The surface that the binder covered on its target, a PqqD family protein from Nitrospiraceae, ran across a set of beta strands and onto the neighbouring helices and loops. It mixed aliphatic and aromatic side chains with polar and charged ones.

Target sequence: MADCVSTMTVPGTTGTSIDRRELDRIGLRSSPDVQGTTMDGETVLLNLSSGRYYTLNRLGSVIWEHCTGQNTIADIHAAICDRFDVVPSRALDDLIDLINELIQEGLLQQERR

The starting design, a 93-residue minibinder: SELEELKEEFEEVAREAEELLREVKGKRARRRGFSEEEEEAIERLLRRFAALMRRLVEMPDVTEAEARRLLADLGIQPRVMALARAGNVYYHL

Co-folded model of the target and the binder:
Amino acid sequence: MADCVSTMTVPGTTGTSIDRRELDRIGLRSSPDVQGTTMDGETVLLNLSSGRYYTLNRLGSVIWEHCTGQNTIADIHAAICDRFDVVPSRALDDLIDLINELIQEGLLQQERR
Amino acid sequence: SELEELKEEFEEVAREAEELLREVKGKRARRRGFSEEEEEAIERLLRRFAALMRRLVEMPDVTEAEARRLLADLGIQPRVMALARAGNVYYHL
């Protein structure tokens, strides 16, 4: 069931939900346990805690590049829409899905601004 | 075959990464930074992996599903993987 929509964030749990009403207040920063490199616009990440490797395509790499603690989700969404020929609402859905997955894998951390 | 050769190279990189992770895991627990030598070793591993990923994505006879299966067998997390082979704007599977 999709009944957890009303549960925006579970304390101590990453990647469960993001409050879409606060996209301009949620910052993203890479975890200190992650090392990565980008070659030809595609990124490889290594989670030093889990030993897992991850790959990001060109769009995912652009998203990751913006996860510096200086950008909100709203900032990143705008950057995607400026740089790619995408439908803004679909891009936002996909962005939030990727962010949740990156948080769940321990690659990304939310920072409220 | 080129695909089997790539698989062997991915396995070699994975083994080397496992050894490196064992060596540096204690330092992360103590929240210490890596030495210059350790940072260079990590960077070399990541660059080798990225080069192998590029070769895999560019292989004409390998489907997206086959590529995902190979990466999953190597322990790469499928939920975050993004394969450029699809040509469209994708974040991941």

All structures were computed, and each effect on binding was judged from a model's rating of the interface, with nothing measured. Each mutant was made from the incumbent, the best design up to that point, and compared with it. Target residues are labelled as such, and all others belong to the binder. The starting design could not be placed on the target with confidence.

E43D, in the binder's second helix, made no appreciable difference in silico. Aspartate kept the negative charge on a shorter side chain and only grazed target T37. The starting design remained the incumbent.

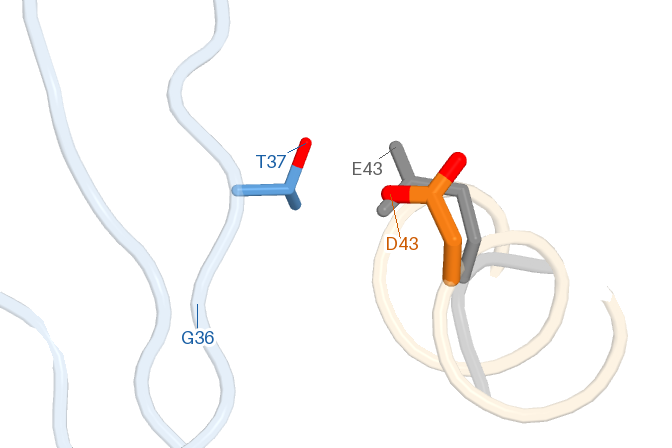
E43D beside target G36 and T37, with the old side chain in gray, the new one in orange and target residues in blue. Throughout, dashed lines are the polar contacts of just the one model drawn; the discussion ignores those that don't recur across predictions.

M81L, in the binder's strand, was level with the incumbent by the score and was not kept. The branched leucine, replacing a flexible methionine, found no consistent partner on the target.

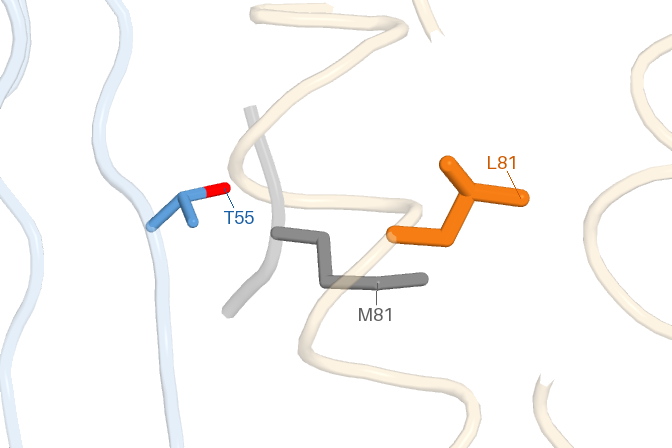
M81L with target T55.

Y91W, in the loop near the C terminus, brought neither a predicted gain nor a loss. The binder's placement was as uncertain with the larger ring as with tyrosine, and Y91 stayed.

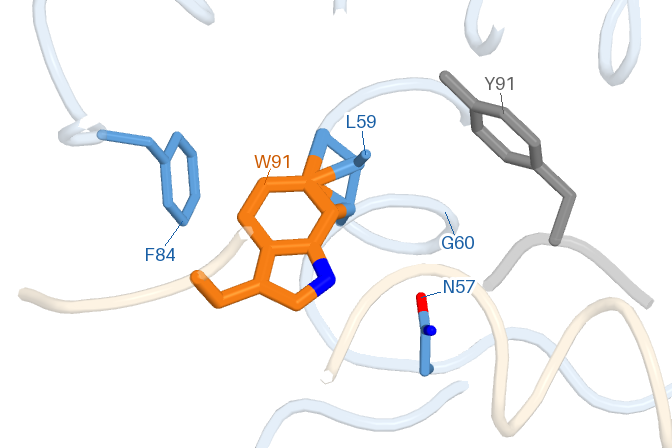
Y91W near target N57, L59 and F84, with the old binder overlaid on the new pose.

I42V, in the second helix, also tied in silico and was set aside. Trimming a carbon from this beta-branched side chain left the binding mode unresolved.

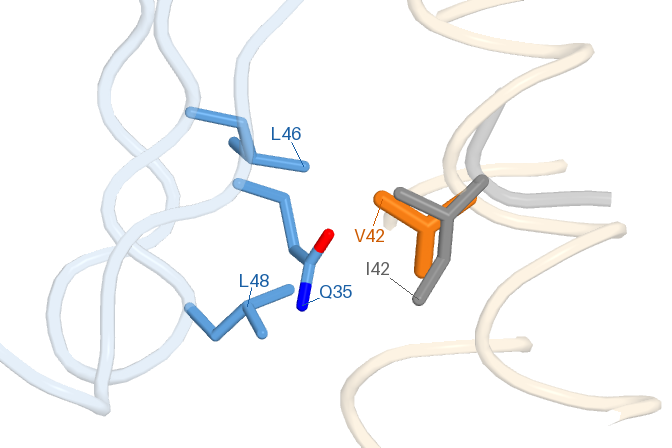
I42V with target Q35, L46 and L48.

A mutant combining L45Y and A50R in the second helix, R79M in the strand and L93Y at the C terminus underperformed the incumbent in silico. Neither design had a reliable placement, so contacts could not explain the decline.

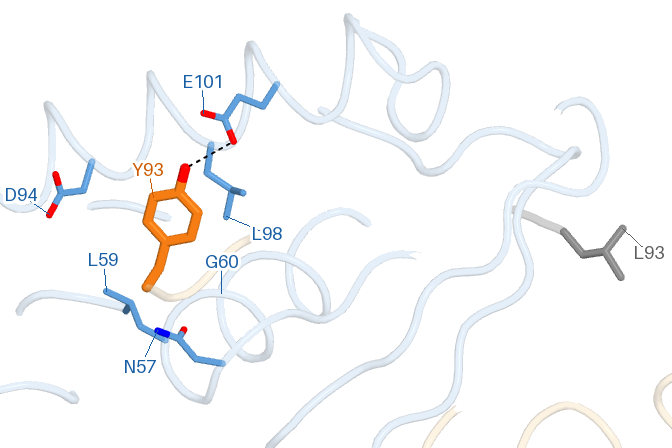
L93Y near target L59, D94 and L98, with the old binder overlaid on the new pose.

R28T in the first helix, E43R and A50P in the second, and G75A in a loop together gave a predicted loss. Proline lacks the amide hydrogen that a helix uses for backbone bonding and may have disturbed the fold, but no single substitution could be blamed.

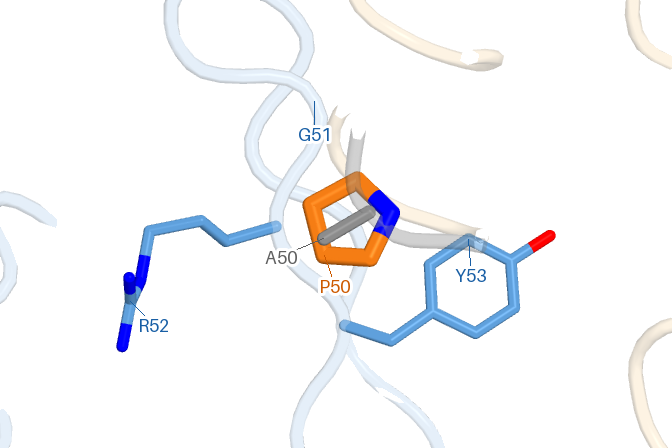
A50P near target G51, R52 and Y53, with the old binder overlaid on the new pose.

Q77E in the strand, with L83M, Y90P and L93Q in the following loop, outperformed the starting design in silico and became the incumbent. The binder now had a defined position. E77 formed a salt bridge with target R52, which neutral glutamine could not have done, and the nonpolar ring of P90 rested on target L59. M83 brushed target T55, L56 and N57, while Q93 had no lasting contact. All four substitutions were carried forward, with their individual contributions unknown.

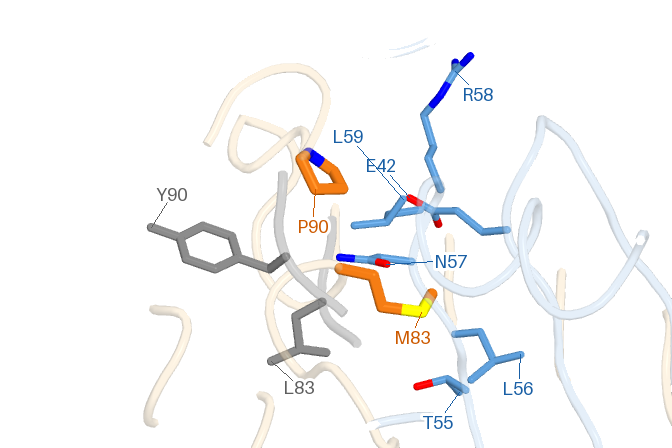
L83M and Y90P with target T55, L56, N57 and L59.

E43L, F49I and A50W in the second helix, together with E77Y, left the score essentially unchanged and were dropped. Position 43 gave up its hydrogen bond to target T37. I49 lay against target V44 and Y53 as phenylalanine had, and W50 extended alanine's contacts with target M39 and V44 to target D40. Y77 exchanged the salt bridge for a backbone hydrogen bond with target Y53 and packing against target Y54. The binder shifted, bringing L45 onto target Y53 and taking P90 off target L59, so the changes may have cancelled.

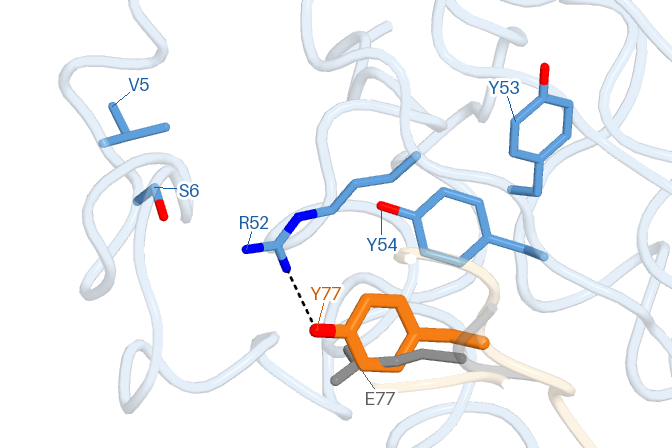
E77Y with target R52, Y53 and Y54.

The combination of L46A in the second helix, P78T and R79K in the strand, and M83Y in the loop was inferior by the score. In the incumbent, L46 covered target Q35, G36 and T37, and R79 formed a salt bridge with target E105, whereas P78 and M83 made little or no contact. The mutant had no dependable placement. Removing most of the leucine side chain was one plausible cause.

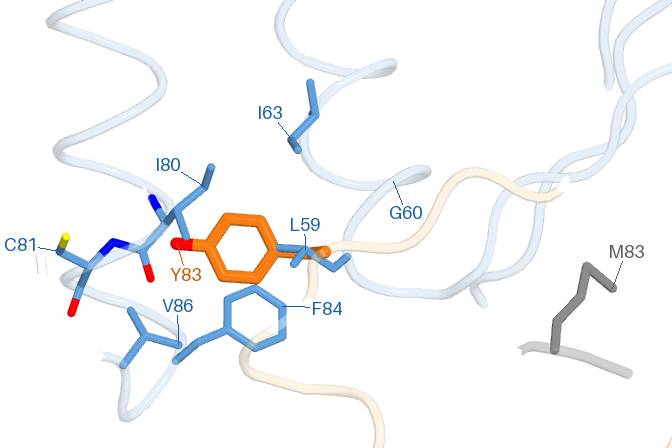
M83Y near target L59, I63 and F84, with the mutant overlaid on the incumbent's pose.

A predicted loss also followed F49Y, E77D, P90I and Y91F. These put a hydroxyl on the ring that had packed against target V44 and Y53, shortened the acid paired with target R52, and replaced the proline on target L59. Y91 had only skimmed target D85. Burying a polar group or overstretching the salt bridge could have been costly, but the mutant's position was too uncertain to tell.

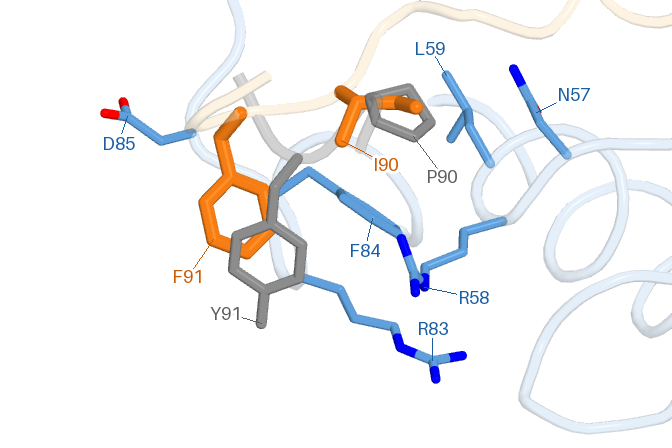
P90I and Y91F with target L59, F84 and D85.

With L21F in the first helix, plus E43K, F49H and P78G, the binder underperformed in silico. L21 had nestled against target L46, L48 and G51, E43 had hydrogen-bonded to target T37, and F49 had covered target V44 and Y53. The substitutions changed size, charge and polarity at those respective sites, and glycine probably loosened the strand. Any of them might explain why the binding mode became unclear.

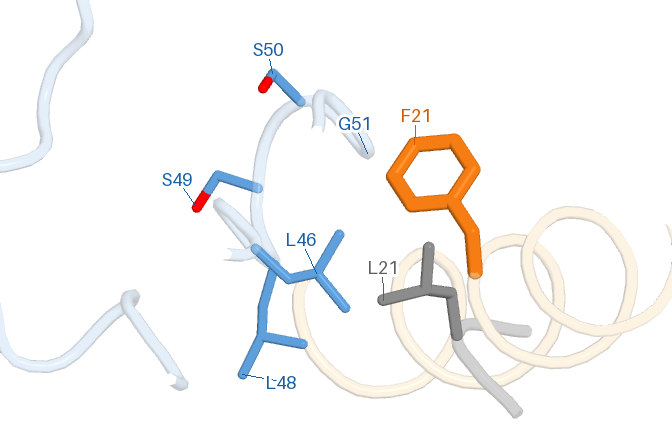
L21F with target L46, L48 and G51.

E77V alone was inferior to the incumbent by the score. Valine could not maintain the salt bridge with target R52, and the binder lost its defined position. Since tyrosine had been tolerated here alongside other substitutions, the likely problem was losing the charge pair without gaining a compensating contact.

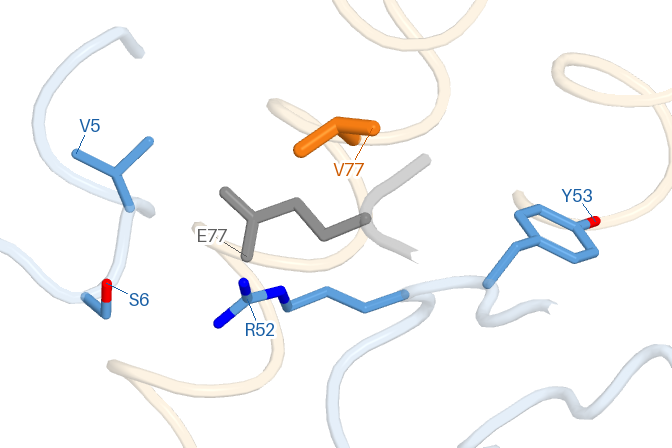
E77V near target R52 and Y53, with the mutant overlaid on the incumbent's pose.

L46M, also made alone, produced a predicted loss. Leucine had fitted against target Q35, G36 and T37, whereas the methionine mutant could not be placed reliably. Both residues are hydrophobic and similar in size, which suggested that this stretch of target strand preferred leucine's compact, branched shape.

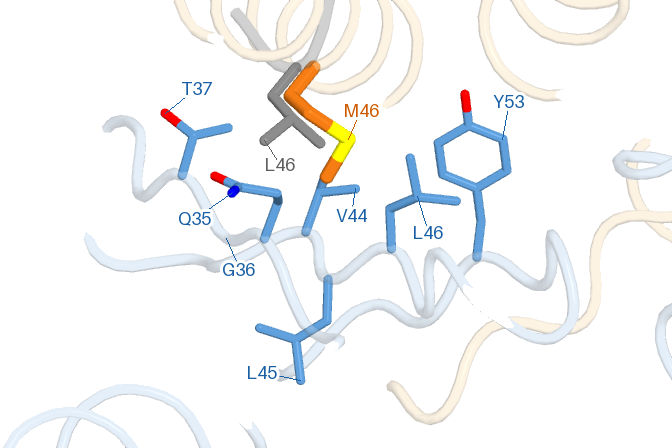
L46M with target Q35, G36, T37 and Y53.

Q93L, restoring the original terminal residue, matched the incumbent in silico. Leucine reached target L98 where glutamine had no regular partner, but packing was lost between R79 and target E105 and between P90 and target L59. The exchange apparently balanced out, and Q93 stayed.

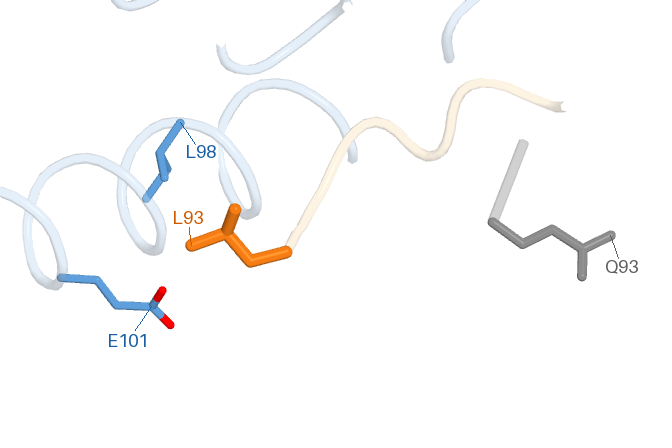
Q93L near target L98 and E101, with the old binder overlaid on the new pose.

I42F, A50I, R79E and Q93I together caused a large predicted loss. I42 had touched target Q35 and A50 had sat against target M39 and V44, so bulkier residues might have crowded the helix. R79E put a negative charge where arginine had paired with target E105, making repulsion another candidate, while Q93 had no stable contact to lose. No trustworthy placement emerged to separate these explanations.

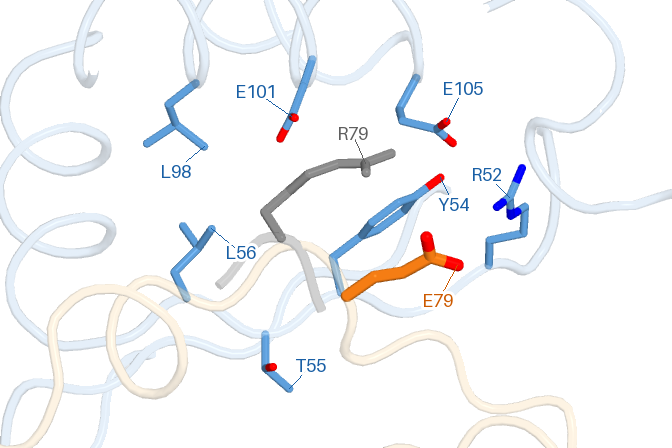
R79E near target Y54, E101 and E105, with the mutant overlaid on the incumbent's pose.

I42L by itself delivered a large predicted gain and became the incumbent. Leucine kept the contact with target Q35 and also reached target L48. The binder shifted, so that P78 met target Y53 and Y54 and the backbone of R79 hydrogen-bonded to that of target Y53. In return, A17 left target Y53, M53 left target T55, and the salt bridge from E77 to target R52 broke. Moving the side-chain branch one carbon outward seemed to let both helix and strand settle better. Hydrophobicity alone was an unlikely explanation, because isoleucine is comparably nonpolar.

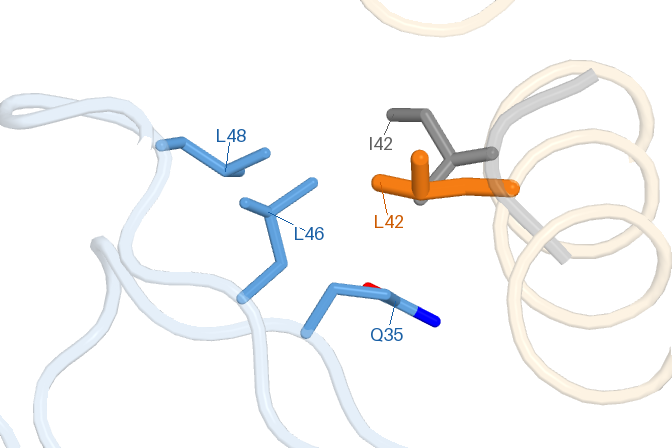
I42L with target Q35, L46 and L48.

P78W, in the strand, was superior by the score and was carried forward. Tryptophan packed against target Y53, Y54 and T55 as proline had, and added a hydrogen bond to target T55. It offered a broader surface and, unlike proline, hydrogen-bond donors, which plausibly suited the exposed target strand. Elsewhere, A50 regained target V44 and E77 recovered its salt bridge with target R52, while V24 lost target L48 and R85 lost a backbone hydrogen bond to target D94.

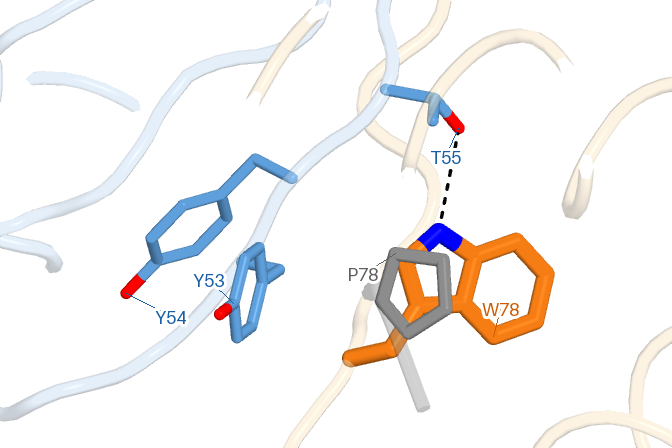
P78W with target Y53, Y54 and T55.

R79M and V80Y in the strand, with A84P and N88S in the loop, outperformed that incumbent in silico and were all kept. M79 gave up the salt bridge but preserved arginine's backbone hydrogen bonds with target Y53 and T55 and its packing against target Y54 and E105, suggesting that the positive charge was dispensable. Y80 lay against target T55 and N57, where valine had scarcely reached the former. Positions 84 and 88 touched the target only lightly, before and after. New backbone hydrogen bonds linked M81 and M83 to target N57 and V89 to target R90, while K25 lost its hydrogen bond to target S49 and M83 left target A91. The longer strand pairing may have driven the predicted gain, although no substitution was isolated.

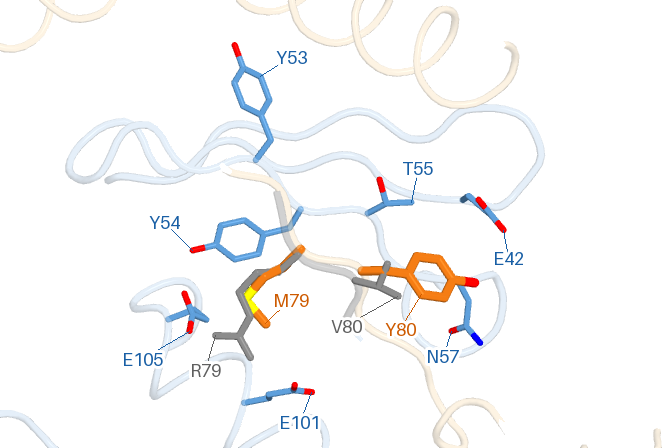
R79M and V80Y with target Y53, Y54, T55, N57 and E105.

That mutant was the best design overall, far superior to the start by the score and with a confidently predicted interface. It carried I42L, Q77E, P78W, R79M, V80Y, L83M, A84P, N88S, Y90P and L93Q.

Final sequence: SELEELKEEFEEVAREAEELLREVKGKRARRRGFSEEEEEALERLLRRFAALMRRLVEMPDVTEAEARRLLADLGIEWMYMAMPRAGSVPYHQ

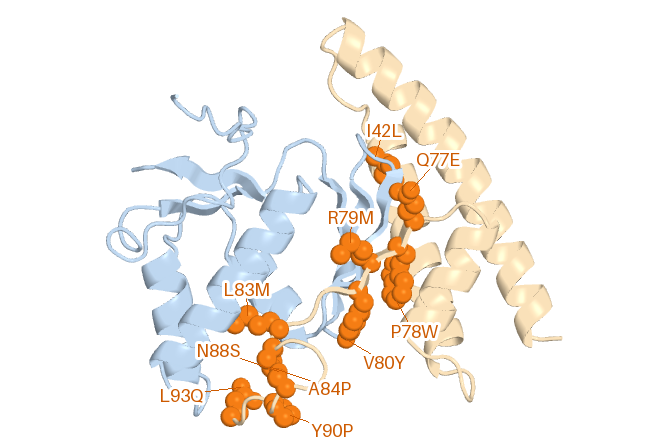
The final complex, with the target in pale blue, the binder in pale orange and side chains that differ from the start as orange spheres.

The predictions favored a binder whose strand, at positions 77 to 81, paired backbone to backbone with target Y53, T55 and N57. Along it, they favored glutamate at 77 facing target R52 and tryptophan at 78, while the best design also had a long, unbranched side chain at 79 and an aromatic one at 80. Hydrophobic residues extended the interface toward the target's helices: M81 against target L56, L102 and L107, M83 against target L59, I63, L95 and L98, and Y91 against target I80, F84 and V86.

On the second helix, the clearest predicted preferences were for leucine at 42 and 46, over target Q35 to T37, with a nonpolar residue at 49 against target V44 and Y53. Single substitutions argued against methionine at 46 and valine at 77. Combined mutants argued more tentatively against a polar ring at 49, proline within the helix and an acid at 79 facing target E105.